The target is a bacterial acyl-CoA thioester hydrolase.

Target sequence: MDEAKHKHIHRCTCRVLYGDTDAAGIVYNANYLRYFEIGRTELMREWVCSYRDIERMGIVLPVTECYTRFKAPAFYDDLLVIETTVSELKKLTCRFNYRICRHDPEAERLQLLVKGYSVHASVTREGKLTPLPVDIVEKLQSVLS

Starting binder sequence: VEEELAAIEGRVFDSPKRGRITVENARVIEDDGEEFVRFKLVAENDVMTSPYLQDYPLEEAAHLAEYIEAFARQ

This is the structural model for those sequences.
């Protein structure tokens, strides 16, 4: 199987709530970081293992880089599609790419609103860099895009 | 645009959650025919996710300070 040609895009949805928005119904820009977190959390749960399970192994995955490009705002009651990929895997770090899109049911299309990435370091609870367990690395490699 | 960039460069924004946020390296970039203002937000108390690299559409330059203040309040 030529896995280099197969792209693994994780998709989940969320509805923009009043709590996500200002008085005009526009999503606060910091909330897109929470949408990124939703995306990578569900990707890991479905394809690798939950962050809770990784923590039980004595490993945490803090964010060391975060990038956000705002192209258009999200509004109250938008249905967002969060597309997440594992875009890079190194010995001590991994990178997720994100696309947050508005689903327009009338046009049957997705409009890209925000894109970005986050880089995560693998560390012990004491803050010491440590490689991820081999089985977790293998699962991440199997969905690398 | 230069006036808006100068107004935020090196400026400190107070965040109850993240401490002092400093804006660094604000500049105009072009990518695939689109123009953005690119800058870093460096947070005093948010070491796990700082710095935050952000691109905003160039046409939103007049609102950048407002957007950063809103980010700081979150």
């Amino acid at each position: 199987m030529d896995e280099a040609k197969h792209k693994h895009i994780h998709r989940c949805t969320c509805r923009v709530l009043y709590g996500d928005t200002d008085a005009a119904g526009i999503v606060y820009n910091a909330n897109y970081l929470r949408y990124f977190e939703i995306g990578r959390t569900e990707l890991m749960r479905e394809w690798v293992c939950s962050y809770r399970d990784i923590e039980r192994m004595g490993i945490v995955l803090p964010v060391t880089e975060c990038y956000t490009r705002f192209k258009a705002p999200a509004f109250y009651d938008d249905l967002l599609v969060i597309e997440t990929t594992v875009s890079e895997l190194k010995k001590l770090t991994c990178r997720f790419n994100y696309r947050i899109c508005r689903h327009d049911p009338e046009a049957e299309r997705l409009q890209l609103l925000v894109k970005g990435y986050s880089v995560h370091a693998s560390v012990t609870r004491e803050g010491k860099l440590t490689p991820l367990p081999v089985d977790i690395v293998e699962k991440l490699q199997s969905v690398l895009s | 645009v230069e006036e808006e960039l100068a107004a935020i460069e090196g400026r400190v924004f107070d965040s109850p959650k993240r401490g002092r946020i400093t804006v660094e390296n604000a500049r105009v970039i072009e990518d695939d025919g689109e123009e953005f203002v690119r800058f870093k937000l460096v947070a005093e108390n948010d070491v796990m996710t700082s710095p935050y690299l952000q691109d905003y559409p160039l046409e939103e330059a007049a609102h950048l300070a407002e957007y950063i203040e809103a980010f700081a309040r979150q």

Every structure and outcome here reflects a computer's prediction of the interface, and none is a laboratory measurement.

What happens with phenylalanine in place of Tyr56, in the binder's fifth strand? Predicted binding is improved, and this design becomes the incumbent, the best so far. The tyrosine hydrogen-bonded to the target's Asn29 and lay against Phe70, while phenylalanine gives up the bond and packs on both. Further along the strand, the binder's Ser50 and Pro51 gain contacts as Thr49, Gln54 and Pro57 each lose one, so the benefit may come from how the whole strand settles.

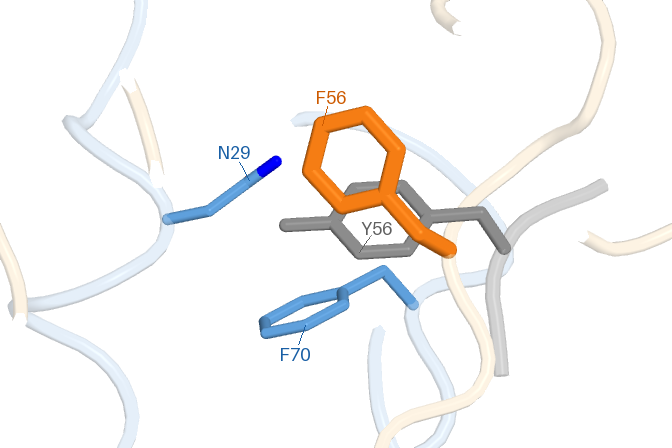
Phenylalanine in place of Tyr56 beside the target's Asn29 and Phe70, with the old side chain gray, the new one orange and target residues blue. Each close-up shows one of several predicted models, with close polar atoms joined by dashes; the text follows the consensus of the predictions, so the two can differ.

How does the binder fare with valine in place of Arg18 in a loop, lysine in place of Ile29 in the third strand, and isoleucine in place of Phe56? It scores far below the incumbent, which stays. Positions 18 and 29 lose only marginal contacts. Ile56 still touches the target's Phe70 but no longer reaches Asn29, and the binder's Asp31 loses its salt bridge to Arg69, although Glu34 gains one. Losing the broad ring at 56 is one plausible cause.

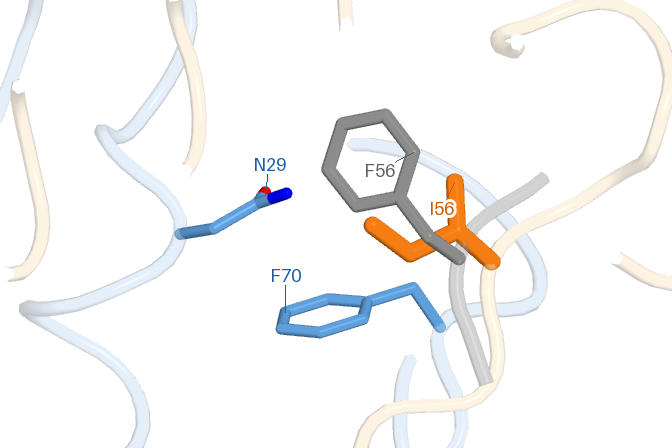
Isoleucine in place of Phe56, with the target's Asn29 and Phe70.

What about tyrosine in place of Phe36 in the fourth strand, with alanine in place of Ser50 in the fifth? Predicted binding is essentially unchanged, and neither mutation is kept. Either ring at 36 rests on the target's Arg69. Alanine cannot make the serine's hydrogen bond to the backbone of the target's Val63, but it still packs on Thr64.

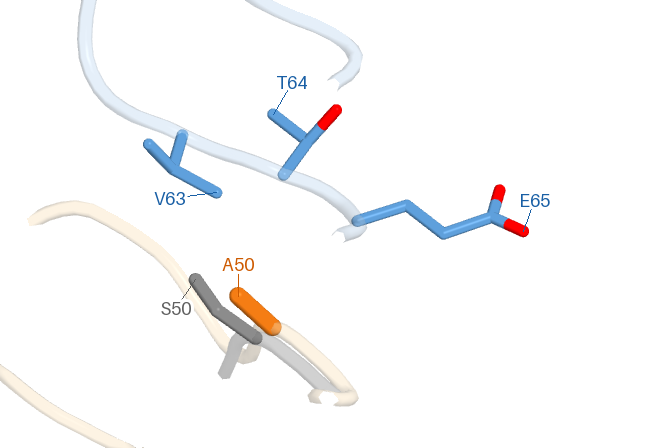
Alanine in place of Ser50, near the target's Val63, Thr64 and Glu65.

What follows from leucine in place of Ala6 in the first helix, plus glutamate in place of Pro51 and valine in place of Gln54 in the fifth strand? The step is computed to be highly unfavorable and is dropped. No reliable bound arrangement emerges, so there are no new contacts to examine. Pro51 had packed on the target's Glu65, where a second negative charge could be repelled, but the three mutations cannot be separated here.

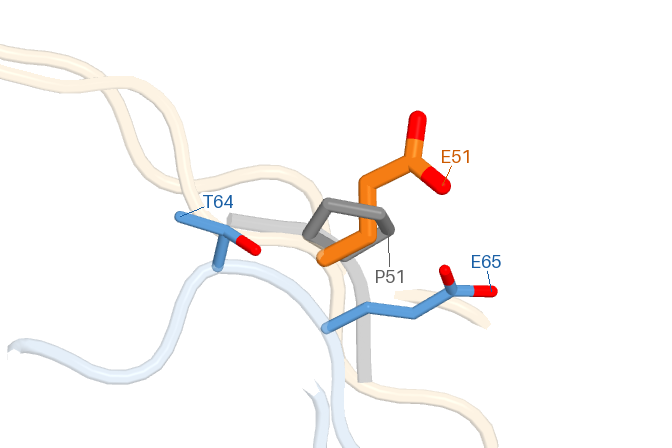
Glutamate in place of Pro51, with the target's Thr64 and Glu65.

What is the effect of glutamate in place of Gln54 together with leucine in place of Phe56? The pair is expected to reduce affinity sharply, so the incumbent stands. Glutamate, like glutamine, only grazes the target's Thr68 and Phe70. Leucine keeps Phe70 but loses Asn29, as isoleucine did, and the binder's Ser50 and Tyr67 also lose contacts. This again suggests that position 56 needs a ring to span both target residues, though the added charge may contribute.

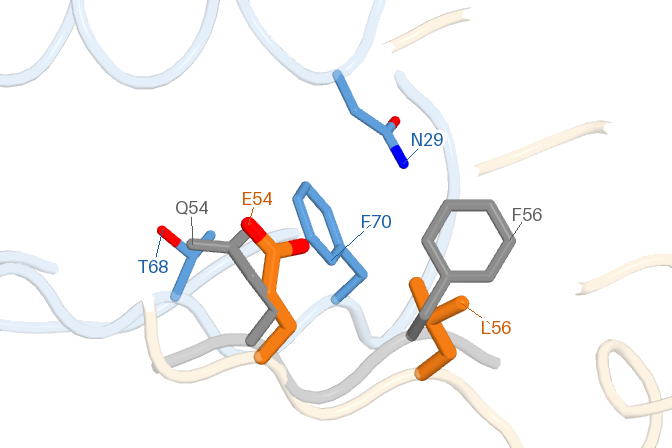
Leucine in place of Phe56 and glutamate in place of Gln54, with the target's Asn29, Thr68 and Phe70.

What does alanine in place of Ser50 do on its own? It scores level with the incumbent, and serine stays. Packing on the target's Thr64 survives while the hydrogen bond to Val63 disappears, so that bond seems dispensable. By implication, the tyrosine at 36 that accompanied this mutation earlier was also close to neutral.

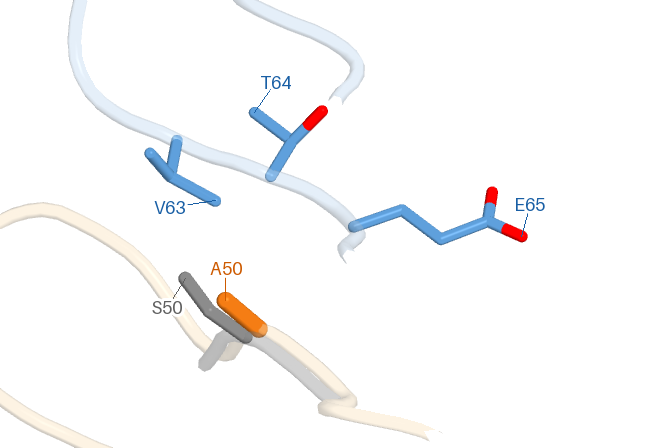
Alanine in place of Ser50, shown with the target's Val63, Thr64 and Glu65.

How do tyrosine in place of Phe36, isoleucine in place of Pro51 and tyrosine in place of Phe56 work together? They are predicted to boost binding, and all three pass into the new incumbent. The rings at 36 and 56 keep their packing partners. Pro51 made a backbone hydrogen bond with the target's Cys66, whereas isoleucine bonds with both Thr64 and Cys66, though it gives up the packing on Glu65.

Unlike proline, isoleucine has a backbone NH to donate, and its branched side chain suits a strand. Better pairing with the target's strand is therefore a likely explanation, although the mutation is not tested alone. The return of Tyr56 suggests that its hydroxyl is no general liability.

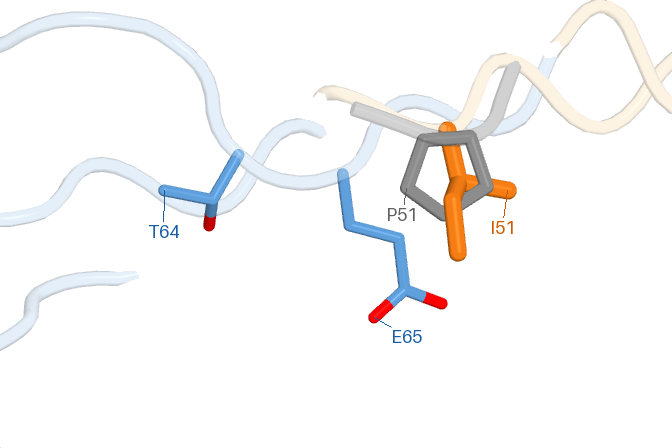
Isoleucine in place of Pro51, with the target's Thr64 and Glu65.

What comes of serine in place of Glu59, in a binder loop? Predicted binding stays about the same, and the mutation is left behind. Neither residue makes a lasting contact with the target, which probably explains why removing the charge matters so little.

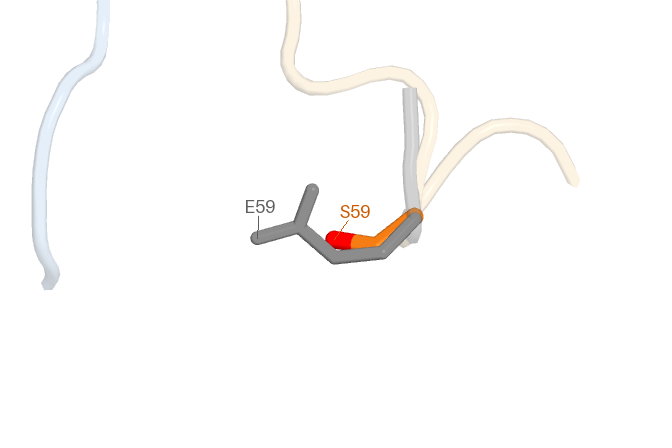
Serine in place of Glu59, with no target residue close enough to be drawn.

What about alanine in place of Asp55 in the fifth strand, along with glutamine in place of Ala70 in the second helix? The step is computed to be neutral and is not adopted. Alanine loses the aspartate's hydrogen bond to the target's Tyr67 and its salt bridge to Arg69, but keeps the packing on both and the backbone bonds to Thr68 and Phe70.

Gains elsewhere may compensate. Gln70 packs on the target's Tyr28 and bonds to the backbone of Asn29, where alanine only brushed Ala30. The binder's Asp31 also takes over the bond to the target's Tyr67 and joins Asp32 in forming salt bridges with Lys115.

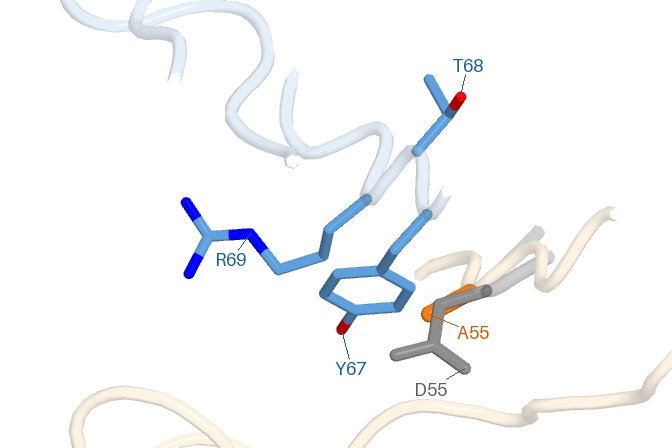
Alanine in place of Asp55, with the target's Tyr67, Thr68 and Arg69.

How does the design respond to proline in place of Val28 in the third strand and tyrosine in place of Ser50? Predicted binding is greatly reduced, and both are discarded. Tyr50 scarcely touches the target's Val63 and loses Thr64, while the binder's Met48, Tyr52 and Tyr56 each lose a contact. A site that accepts serine or alanine may lack room for a ring. Position 28 has no stable target contact either way, but proline could also disrupt the binder's own sheet.

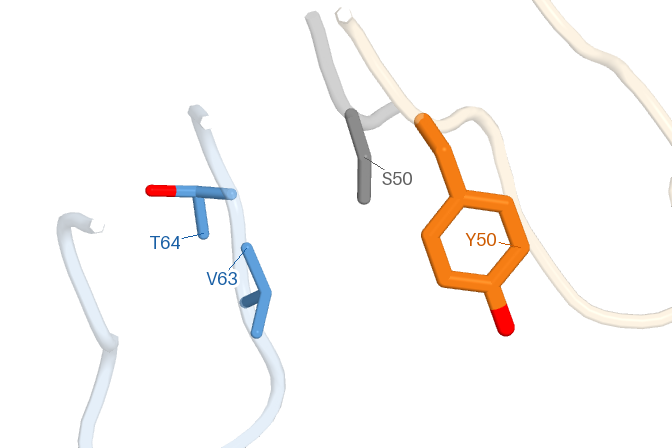
Tyrosine in place of Ser50, with the target's Val63 and Thr64.

What results from proline in place of Ala26, in a loop, and valine in place of Gln54? This step is expected to enhance affinity, and both mutations join the incumbent. Valine packs on the target's Phe70, which glutamine hardly touched. A nonpolar, strand-favoring side chain plausibly suits that aromatic neighbor, and its presence here suggests it was not the main problem when combined with Leu6 and Glu51. Position 26 stays out of contact, but proline might stiffen the loop, so the credit cannot be assigned.

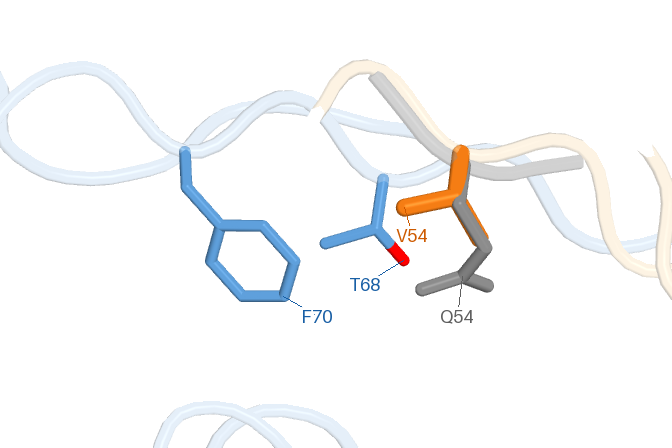
Valine in place of Gln54, with the target's Thr68 and Phe70.

What happens with isoleucine in place of Asp55 and isoleucine in place of Tyr67, in the binder's second helix? The pair is predicted to diminish binding severely and is set aside. The complex can no longer be modelled with confidence. Asp55 had engaged the target from Tyr67 through Phe70, and the binder's Tyr67 had covered Asn29, Ala30 and Phe70. Since alanine was tolerated at 55 alongside Gln70, the lost charge alone seems an incomplete explanation; isoleucine's bulk there or the missing ring at 67 may matter.

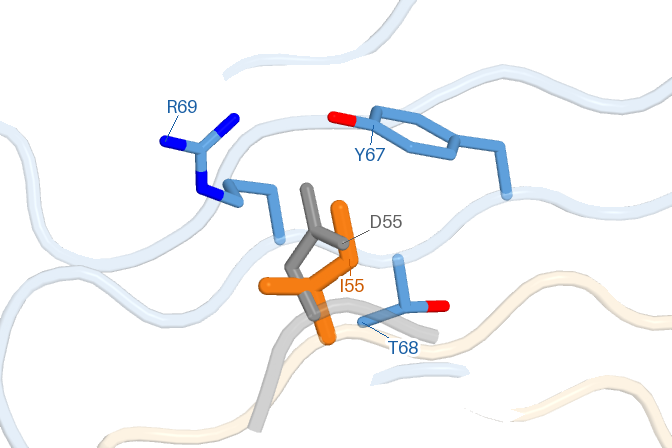
Isoleucine in place of Asp55, with the target's Tyr67, Thr68 and Arg69.

And leucine in place of Glu34 in the fourth strand, with valine in place of Leu53 in the fifth? Predicted binding is about unchanged, so the incumbent remains. Leucine cannot keep the salt bridge to the target's Lys71, but the binder's Asp32 forms new ones with Arg69 and Lys71, perhaps making up for it. Val53 preserves the backbone bonds to the target's Cys66 and Thr68 and the packing on its Tyr67.

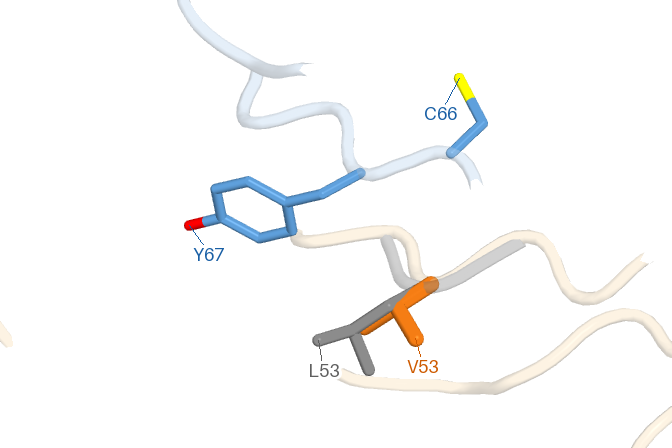
Valine in place of Leu53, with the target's Cys66 and Tyr67.

How does the binder do with phenylalanine in place of Tyr36 and serine in place of Tyr67? It scores below the incumbent, and neither is retained. Phe36 still lies on the target's Arg69 but lacks the hydrogen bond that Tyr36 makes to Lys71 in the incumbent. Ser67 offers a hydrogen bond to the target's Asn29 instead of broad packing on Asn29, Ala30 and Phe70. The binder's Tyr56 also loses Asn29 and Phe70, suggesting that the ring at 67 helps hold it there.

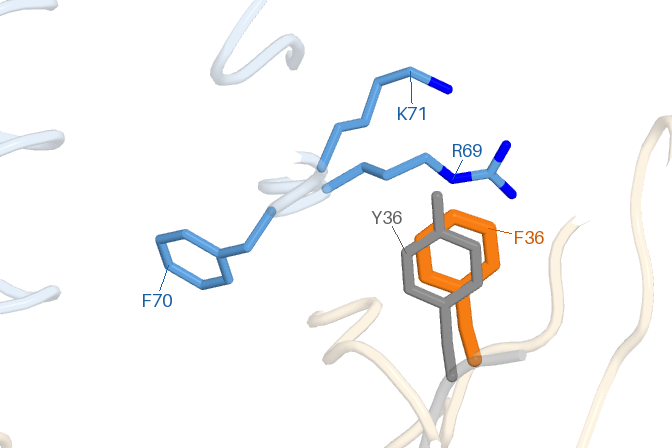
Phenylalanine in place of Tyr36, with the target's Arg69, Phe70 and Lys71.

What of asparagine in place of Arg18, leucine in place of Asp31 in the third strand, and glutamate in place of Asp55? The combination is computed to be unfavorable and goes no further. Glu55 reproduces the aspartate's contacts, and position 18 loses only a faint touch on the target's Leu33. Leu31 packs on the target's Arg69 without the former salt bridge. That loss may matter, but the binder's Asp32 supplies another bridge, so the contacts do not fully explain the decline.

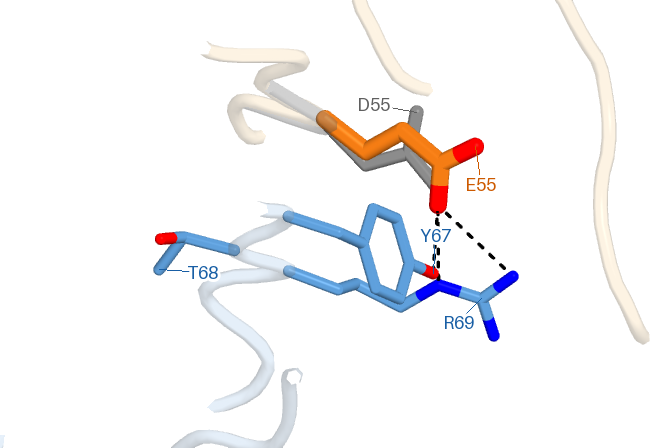
Glutamate in place of Asp55, with the target's Tyr67, Thr68 and Arg69.

Where do lysine in place of Arg18 and alanine in place of Leu53 leave the design? It scores about even with the incumbent, which is kept. Lys18 makes no persistent target contact. Even alanine at 53 maintains the backbone bonds to the target's Cys66 and Thr68 and touches its Tyr67, so this position seems to contribute mainly through its backbone.

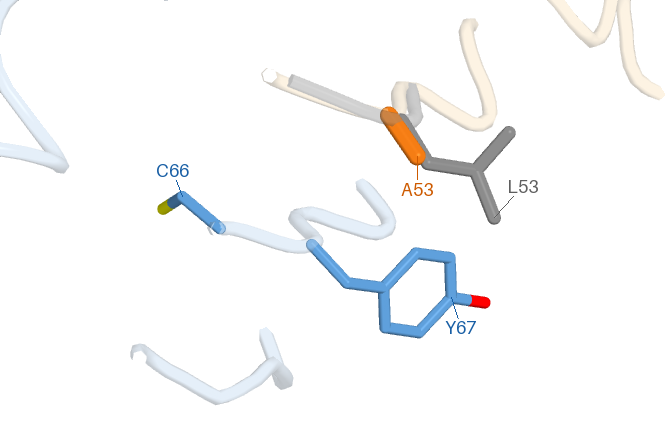
Alanine in place of Leu53, with the target's Cys66 and Tyr67.

What does phenylalanine in place of Tyr36 do alone? Predicted binding is effectively unchanged, and tyrosine stays. The ring still packs on the target's Arg69, and the lost hydrogen bond to Lys71 appears to cost little. This points to serine at binder position 67 as the cause of the earlier decline when the two were combined.

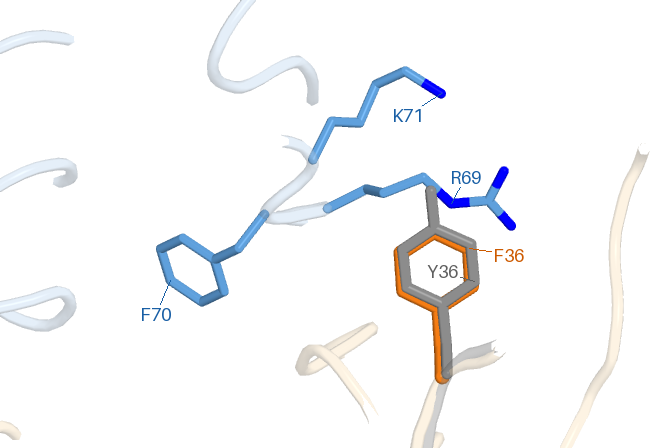
Phenylalanine in place of Tyr36, shown with the target's Arg69, Phe70 and Lys71.

What happens with tyrosine in place of Met48, in the loop before the fifth strand, tyrosine in place of Leu53 and isoleucine in place of Val54? No real change in affinity is expected, and the incumbent holds. Tyr48 keeps the target's Pro62 but loses Thr64. Tyr53 adds packing on Glu65 to the leucine's contacts, and Ile54 sits on Phe70 as valine did. The extra bulk brings no evident net benefit.

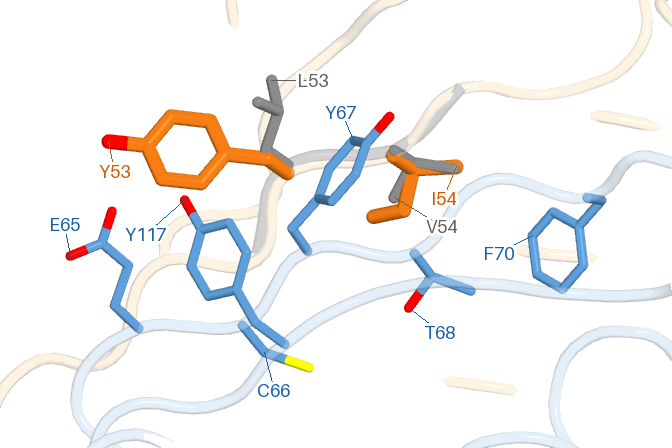
Tyrosine in place of Leu53 and isoleucine in place of Val54, with the target's Glu65, Cys66, Tyr67, Thr68, Phe70 and Tyr117.

Which design is best overall? It carries proline in place of Ala26, tyrosine in place of Phe36, isoleucine in place of Pro51 and valine in place of Gln54, with Tyr56 restored. It scores far above the starting binder, and its interface is predicted with confidence.

Final binder sequence: VEEELAAIEGRVFDSPKRGRITVENPRVIEDDGEEYVRFKLVAENDVMTSIYLVDYPLEEAAHLAEYIEAFARQ

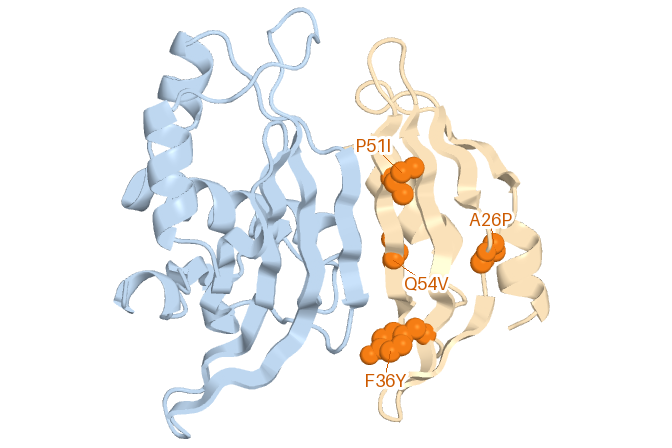
The whole final complex, with the target pale blue, the binder pale orange and side chains that differ from the start as orange spheres.

What does this target want from a binder? Above all, the predictions favor a strand that pairs with the target from Thr64 to Phe70, through the backbone of binder positions 51, 53 and 55. The best design has a strand-forming isoleucine at 51 and a branched nonpolar residue at 54 against the target's Phe70, though each arrived with other mutations. Position 50 does well with serine or alanine, while 53 accepts anything tried, from alanine to tyrosine.

The predictions also favor aromatic rings at binder positions 56 and 67, covering the target's Asn29 and Phe70, and accept phenylalanine or tyrosine at 36, on Arg69. Binder Tyr52 packs on the target's Leu33, Val63 and Cys66 but was never varied. Acidic residues at 31, 34 and 55 complement the target's Arg69 and Lys71, although a lost salt bridge can be tolerated when others form nearby.

The choices to avoid are those seen in designs with reduced predicted binding: a non-aromatic residue at 56 or 67, a large ring at 50, glutamate at 51 or 54, isoleucine at 55, leucine at 31 and proline within the third strand. All come from combined mutations, and the best-supported warning is against stripping the ring from binder position 67.